# Substitutions in an antibody Fv against AsbD

The target was the petrobactin biosynthesis protein AsbD from Bacillales, possibly a single domain of it.

Target sequence: MTRQQLIKSIYDIMENSLELQTLSSFNEDARLNEDLYMDSIMVLQLILHIELDLGISIPDEVLVPRDFKTVGTLASFLEKQQKVV

Starting Fv: VH: EVQLVESGGGLVKPGGSLKLSCAASGFTFSRHYMSWVRQTPEKRLEWVAMIDHPGDRKYYPDSVKGRFTISRDNAKNTLYLQMSSLRSEDTAMYYCARVGDWGELAYWGQGTLVTVSA VL: DIQMTQSPASQSASLGESVTITCLASQTVVILLAWYQQKPGKSPQLLIYAASYLADGVPSRFSGSGSGTKFSFKISSLQAEDFVSYYCQQSFSYLLTFGGGTKLEIK

Here is the predicted structure of the unmutated complex.
């Protein structure tokens, strides 16, 4: 998937599966916690939905806190992670 | 510099009420989950409340649910804990803490002591 | 509720030694585990978050590992200031819970 397709998919999961009320603040620079009001549990649910809906493997050992700081860092992480066998 | 300063602790009789305050500075208060954590005389750490960014979602353990109310005033950068129906087991040092992205508590205040005694 | 079983409750060691403290969760917490140090008369201080990541300014002699239900915290080359109390904390649920603590004492 392209970066734009990944960002669109992140938005769709946040809207439909997580039912976030803060998506008027959504952009690549938006911080998941401070701007979109996602807590740690919602981040784990997001990861689960990315695995199930996009087929991208995200085992516990690849979780690095800085990759989940903003929409942009998450998109960059998924770009790399989708290329892992 | 992140600072959290608790106040409002004191001596209170069982069944009494007390309101704690936490003054926050050095960060954008409204952009963070906040929490209250207490430490008993036996040195056990017990989480007692958590509140989201706008103050809409509030969480409590069963031990305090219905007796304690967490609230925040984002215009005044202040977190509150209203305690009622106090019991001797509520005797503790009460800390205000800022909740991080992964639920870690990186910033704590100095604490305010609450003693519940007949 | 997710219970955290922290062991040992107390540990004696000498300067320059290494110690390991363990926390067991009653169910998986993925990597949502933090470690705290508490000096007498002070509030707790974050050392490790997300199981293995050092908080800013924490010396590299502190380390954490694990995921799921079993977590370890290690202090290498113990210094005099390290003989204080340590706690783990999970954040996998909205109901945060702490381990019972470990008091580290000098031999």
């Amino acid at each position: 998937m392209t970066r734009q397709q990944l960002i669109k998919s992140i938005y769709d999961i946040m809207e439909n599966s997580l039912e976030l009320q803060t998506l008027s603040s959504f952009n690549e620079d938006a911080r998941l916690n401070e701007d979109l009001y996602m807590d740690s549990i919602m981040v784990l649910q997001l990861i689960l939905h990315i695995e199930l809906d996009l087929g991208i493997s995200i085992p516990d050992e690849v979780l690095v806190p800085r990759d989940f700081k903003t929409v942009g860092t998450l998109a960059s992480f998924l770009e790399k992670q989708q290329k892992v066998v | 510099e992140v600072q959290l300063v608790e106040s409002g602790g004191g001596l209170v009789k069982p069944g009494g009420s007390l309101k704690l305050s936490c003054a926050a500075s050095g960060f954008t208060f409204s952009r963070h989950y906040m929490s209250w954590v207490r430490q008993t005389p036996e040195k056990r750490l017990e989480w007692v409340a958590m509140i989201d960014h706008p103050g809409d979602r509030k969480y409590y353990p069963d031990s305090v649910k219905g007796r304690f109310t967490i609230s925040r005033d984002n215009a005044k950068n202040t977190l509150y804990l209203q305690m009622s129906s106090l019991r001797s087991e509520d005797t503790a040092m009460y800390y205000c803490a800022r909740v991080g992205d992964w639920g870690e508590l990186a910033y704590w205040g100095q604490g305010t002591l609450v003693t519940v005694s007949a | 509720d997710i219970q955290m079983t922290q062991s040992p409750a107390s540990q004696s060691a000498s300067l320059g030694e290494s110690v390991t403290i363990t926390c067991l969760a009653s169910q998986t917490v993925v990597i949502l585990l933090a470690w705290y140090q508490q000096k007498p008369g002070k509030s707790p201080q974050l050392l490790i978050y997300a199981a293995s990541y050092l908080a800013d300014g924490v010396p590299s002699r502190f380390s954490g590992s694990g995921s799921g239900t079993k977590f370890s915290f290690k202090i290498s080359s113990l210094q005099a200031e390290d003989f204080v109390s340590y706690y783990c904390q999970q954040s996998f649920s909205y109901l945060l819970t702490f381990g019972g603590g470990t008091k580290l004492e000098i031999k």

All structures were modelled and all binding outcomes predicted from them, with nothing measured. H: and L: mark the antibody's heavy and light chains, each numbered sequentially, and residues without a prefix belong to the target.

In the starting design, CDR-H1 and CDR-H2 lay against the stretch from N33 to D39, with H:R31 forming a salt bridge to D35. In CDR-H3, H:D101 paired with K69 and H:W102 rested on P65 and F68. The light chain covered S40, I41, L44 and L63 to P65. Each mutant was built on the running best and compared with it.

## The heavy chain around N33 and E34

The H:R31H, H:D101Y mutant was predicted to bind worse than the starting design. H:H31 still touched E34 but lost the salt bridge to D35. H:Y101 gave up the one to K69, instead contacting N33, D39, S40 and F68 and hydrogen bonding with S40. The new contacts apparently did not repay the lost charge pairs, though neither substitution could be blamed alone.

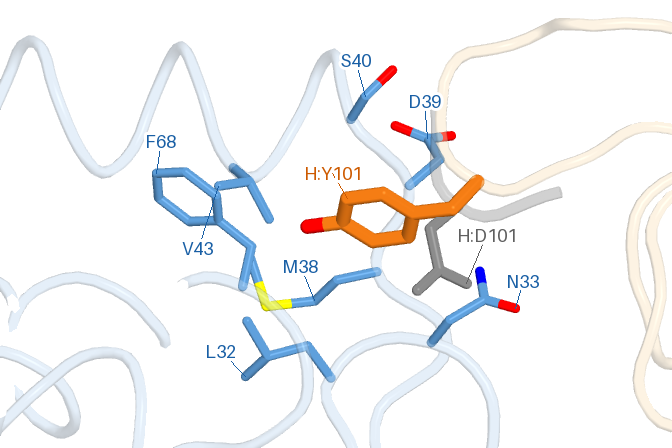
H:D101Y near target N33, D39, S40 and F68, with the old side chain gray, the new one orange and target residues blue. Throughout, dashed lines are the polar contacts of just the one model drawn; a bond that most other predictions lack is treated as absent in the text.

H:S30R with H:H53N was a probable impairment, and a large one. H:S30 had only grazed Y37, whereas H:H53 had leaned on that ring and hydrogen bonded to N33. The mutant could not be placed reliably on the target, so its contacts offered no explanation.

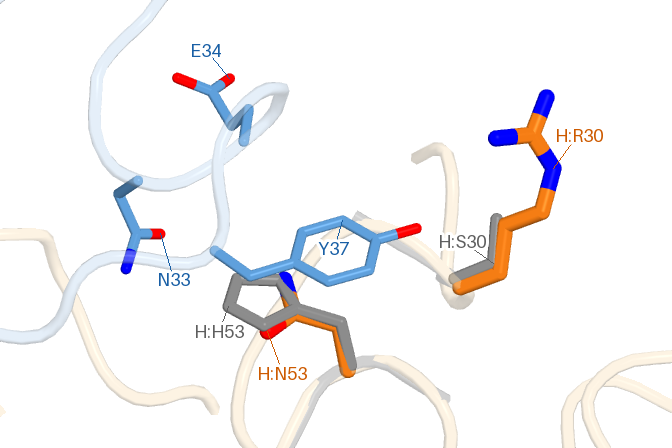
H:S30R and H:H53N with target N33, E34 and Y37.

## The light chain over L44 and L63

L:F92A was evaluated next, and the computed call was strongly favorable. The CDR-L3 phenylalanine had pressed on L44, while alanine only brushed I41 and L44. L:Y53 lost its hydrogen bond to the L63 backbone, but L:V30 and framework L:S67 now reached D60. Removing the ring may have let the light chain settle toward D60. This mutant became the running best.

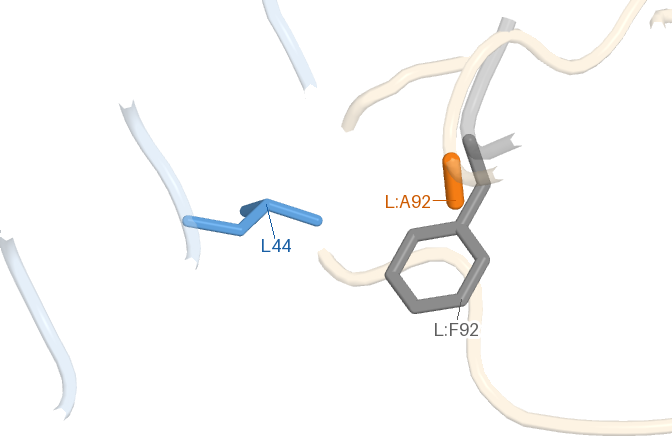
L:F92A beside target L44.

Our model estimated that L:I31L, in CDR-L1, greatly diminished binding. Leucine touched L63 just as isoleucine had, but the contacts of L:V30 and L:S67 with D60 disappeared. Moving the side-chain branch away from the backbone probably disturbed the local fit. Isoleucine stayed.

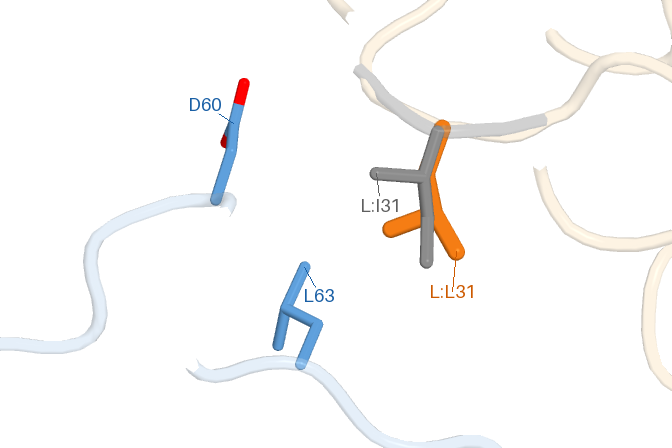
L:I31L with target D60 and L63.

## CDR-H2, CDR-L3 and the D35 edge

The modelled interaction of the H:H53R, L:A92L mutant lost much strength against the running best. H:R53 held no lasting contact in place of histidine's hold on N33 and Y37, and L:L92 merely skimmed Q45 and L48. The whole Fv shifted, bringing H:D101 onto D39 and S40 and taking H:R31 off E34 and D35. Either larger side chain could have displaced it.

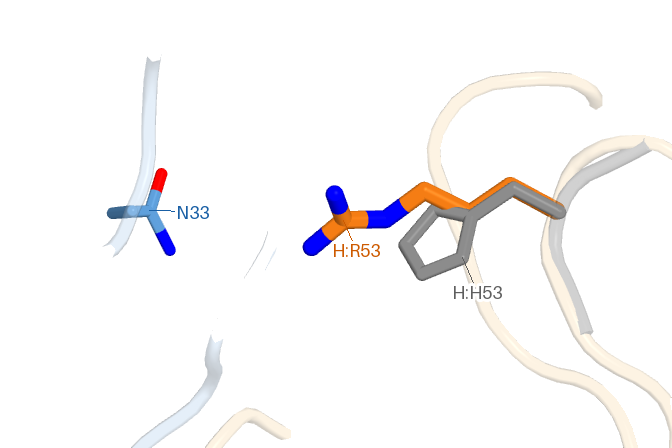
H:H53R near target N33, with the previous binder superposed on the new pose.

H:R31K left predicted binding essentially unchanged. Lysine kept the D35 salt bridge and the contact with E34, and still sat near the like charge of the target's own R31. A hydrogen bond to the E34 backbone went, while others appeared elsewhere. Either long, positive side chain seemed adequate here, and arginine was retained.

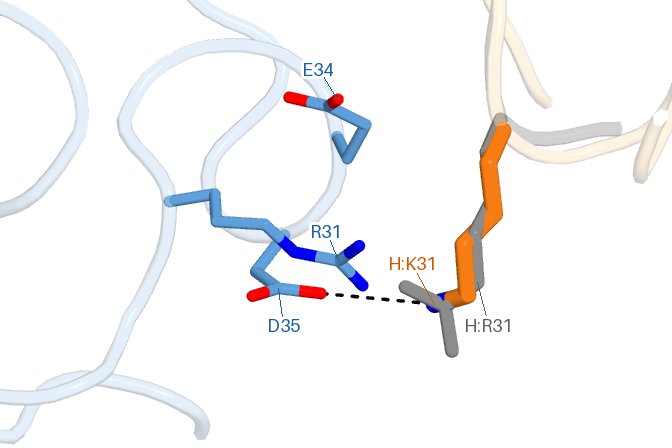
H:R31K among target R31, E34 and D35.

## CDR-L1 and D60

The L:V30S, L:L32V mutant was expected to bind better. L:S30 stayed against L44 and replaced valine's simple contact with D60 by a hydrogen bond, as suits a hydroxyl beside a carboxylate. The shorter L:V32 kept L44 and let go of S40. The hydrogen bond was a plausible source of the gain, but the substitutions were not separated. Both were carried forward.

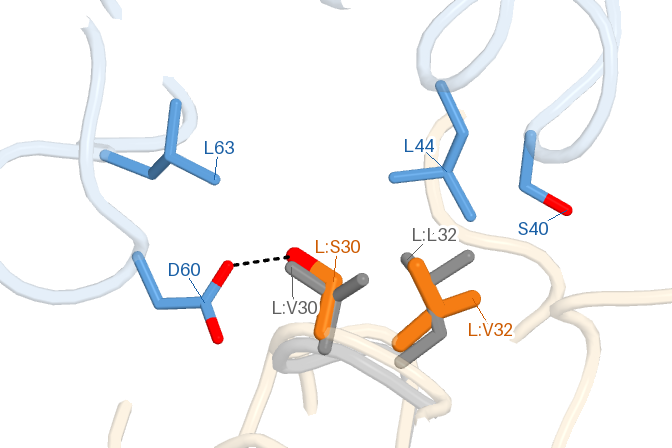
L:V30S and L:L32V with target S40, L44, D60 and L63.

## Around the Y37 loop

H:Y33F was a probable wash. Tyrosine had hydrogen bonded to the Y37 backbone and lain against D39. Phenylalanine lost that bond but spread over Y37, M38 and D39, while H:R57 took up a bond to the Y37 backbone. These changes seemed to offset each other, and tyrosine stayed.

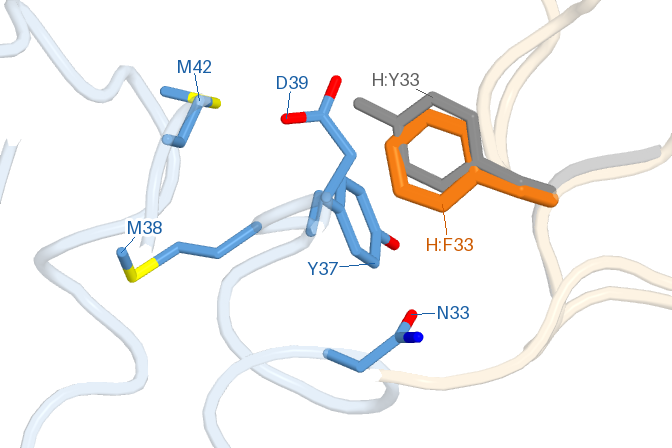
H:Y33F against target Y37, M38 and D39.

For H:H53Q with L:L95P, the computed call was favorable. Glutamine reproduced histidine's hydrogen bonding to the side chain and backbone of N33, and its contact with Y37. H:Y33 gained packing on Y37 and M38, while H:D101 lost a hydrogen bond to N33. Neither residue at L:95 consistently touched the target, so proline may have acted by stiffening CDR-L3, if it contributed at all. The pair entered the running best.

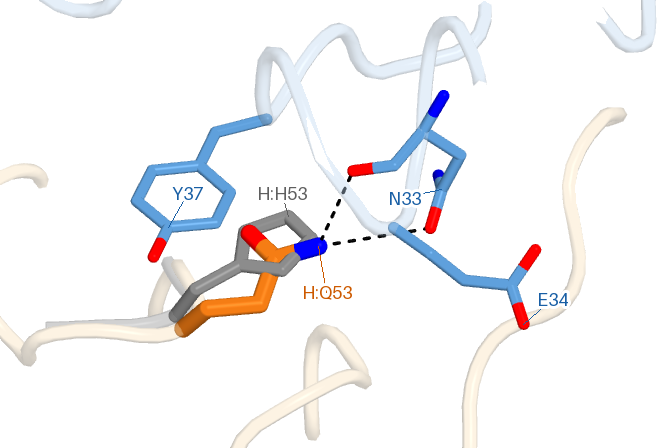
H:H53Q with target N33, E34 and Y37.

## The P65 surface and S40

Our model estimated that H:W102R sharply diminished binding. Tryptophan had covered V43, P65 and F68, and with arginine no dependable pose emerged. A flexible, charged side chain was presumably a poor replacement for a broad ring on this nonpolar patch.

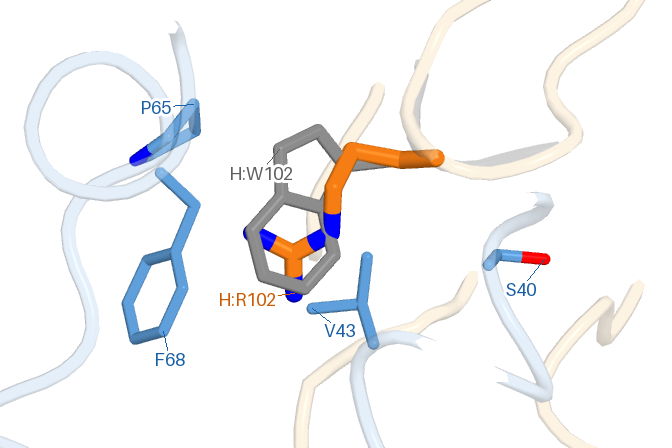
H:W102R superposed on the earlier design's pose, with target V43, P65 and F68.

The predicted interaction of the L:Y53K, L:S91Q mutant lost strength against the running best. The CDR-L2 tyrosine had rested on P65, whereas lysine found no stable partner. L:Q91 kept the hydrogen bond from its backbone to S40. Losing the ring against proline was the more visible cost, although the larger glutamine may also have mattered.

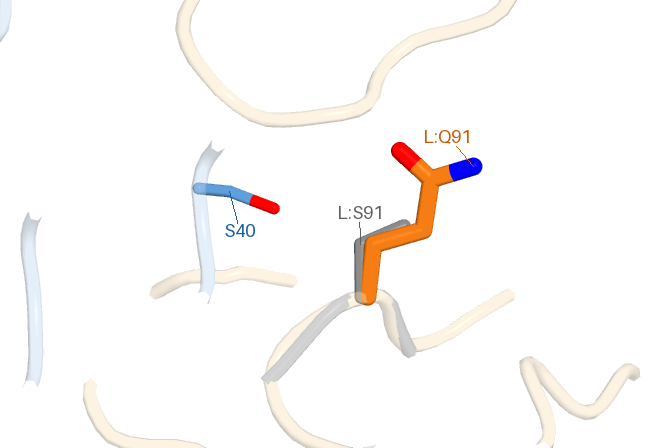
L:S91Q beside target S40.

H:G100T with H:W102L weakened predicted binding. Threonine, like glycine, scarcely met N33. Leucine kept P65 but no longer reached V43 or F68, suggesting that it was too small for the patch despite being nonpolar. Contacts of H:Q53 and H:D101 with N33 also thinned, and L:S30 left L44.

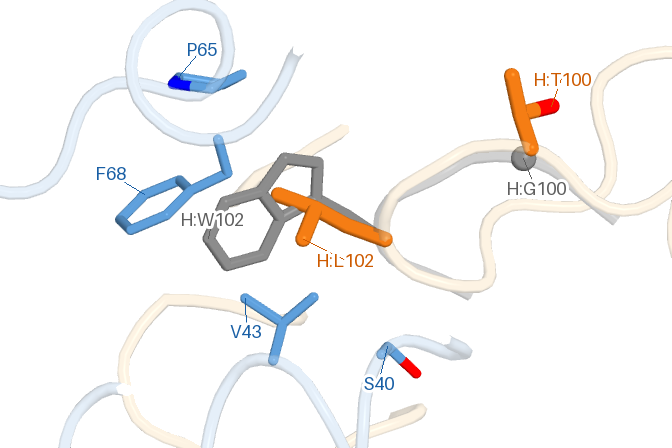
H:G100T and H:W102L with target S40, V43, P65 and F68.

## CDR-L3 at D39 and I41

The L:L96I mutant was predicted to bind about the same. Both isomers made only glancing contact with I41, so branching probably mattered little here. Leucine was kept.

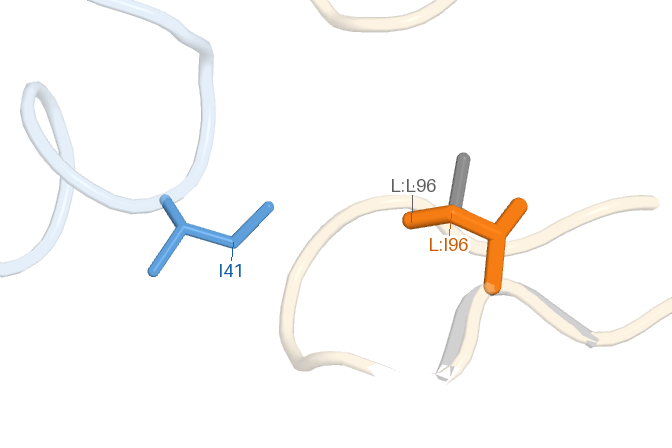
L:L96I near target I41.

H:Y59I with L:Y94F was a probable wash. Isoleucine lost the faint contact of H:Y59 with D39. L:F94 stayed on I41 but, lacking the hydroxyl, no longer bonded to or touched D39. H:M50 and H:R57 engaged D39 instead, the latter through a salt bridge, which may have compensated. Neither substitution was adopted.

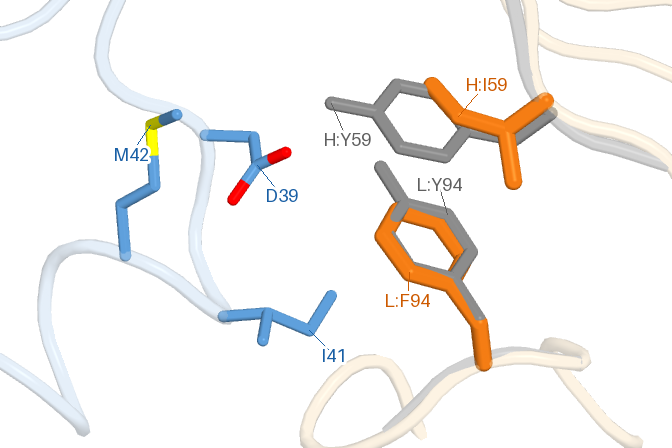
H:Y59I and L:Y94F with target D39, I41 and M42.

## CDR-H3 and the light-chain loops

For H:W102Y with L:S30G, the computed call was strongly unfavorable. Tyrosine touched P65 and hydrogen bonded to its backbone, but left V43 and F68. Glycine lost both the D60 hydrogen bond and the L44 contact, and H:R31 came off E34. Either substitution could have accounted for much of the drop.

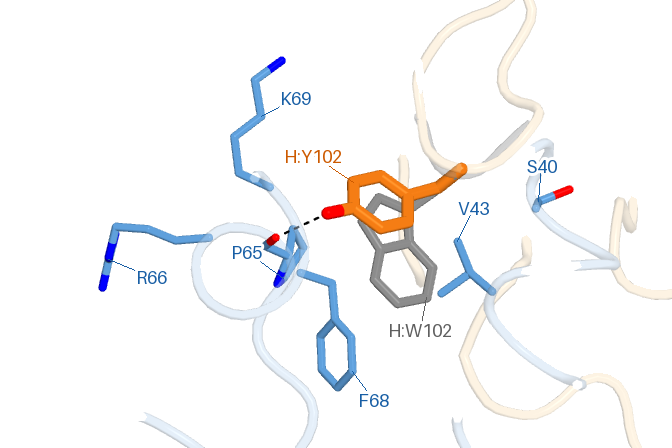
H:W102Y with target V43, P65 and F68.

Our model estimated that H:G103P with L:S91G greatly diminished binding. Proline pressed on S40, which H:G103 had hardly touched, and L:G91 preserved its backbone hydrogen bond to S40. However, H:W102 lost V43 and L:S30 lost L44. Proline may have constrained CDR-H3 next to the tryptophan, or glycine may have loosened CDR-L3.

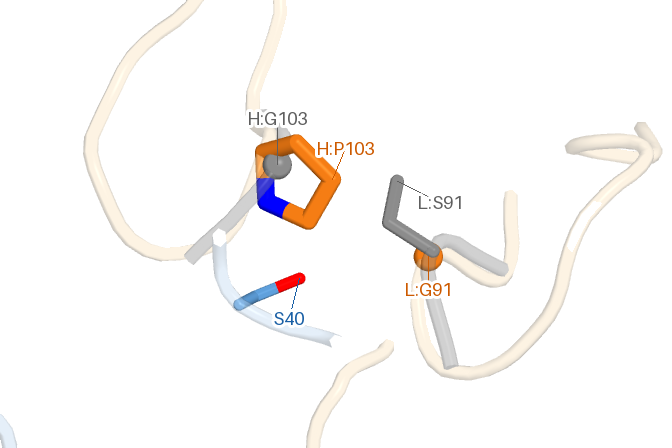
H:G103P and L:S91G around target S40.

## The resulting Fv

The best design carried H:H53Q, L:V30S, L:L32V, L:F92A and L:L95P. It was predicted to bind far better than the start, with a confidently modelled interface.

Final Fv: VH: EVQLVESGGGLVKPGGSLKLSCAASGFTFSRHYMSWVRQTPEKRLEWVAMIDQPGDRKYYPDSVKGRFTISRDNAKNTLYLQMSSLRSEDTAMYYCARVGDWGELAYWGQGTLVTVSA VL: DIQMTQSPASQSASLGESVTITCLASQTVSIVLAWYQQKPGKSPQLLIYAASYLADGVPSRFSGSGSGTKFSFKISSLQAEDFVSYYCQQSASYPLTFGGGTKLEIK

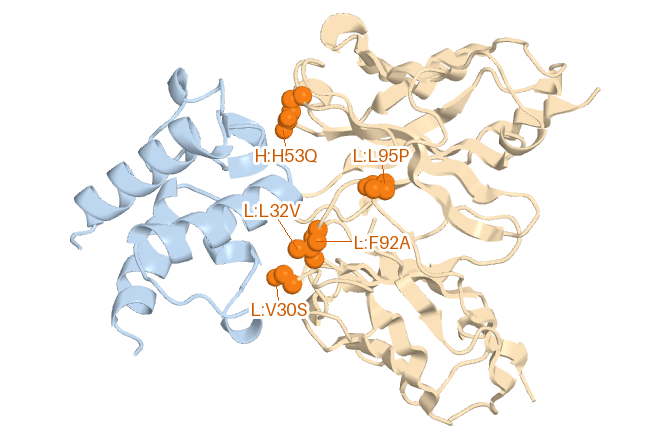
The final complex, with the target pale blue, the binder pale orange and side chains that differ from the start as orange spheres.

## What AsbD wants from a binder

The predictions favored tryptophan at H:102, spanning V43, P65 and F68, with L:Y49 and L:Y53 also against P65. Every mutant that replaced the tryptophan fared worse, although only arginine was tested alone.

On the polar side, they favored keeping a positive residue at H:31 for D35 and aspartate at H:101 for K69. Glutamine or histidine at H:53 could hydrogen bond to N33. Tyrosine or phenylalanine served at H:33 over the Y37 loop, and at L:94 over I41, where phenylalanine was tested only alongside another substitution.

Toward L44 and D60, the models preferred a compact light-chain surface, with alanine at L:92, the L:S30 and L:V32 pair, and isoleucine at L:31 against L63.

The clearest things to avoid were phenylalanine at L:92, leucine at L:31 and arginine at H:102. Asparagine or arginine at H:53, lysine at L:53 and proline at H:103 were also suspect, though each appeared only in a double mutant.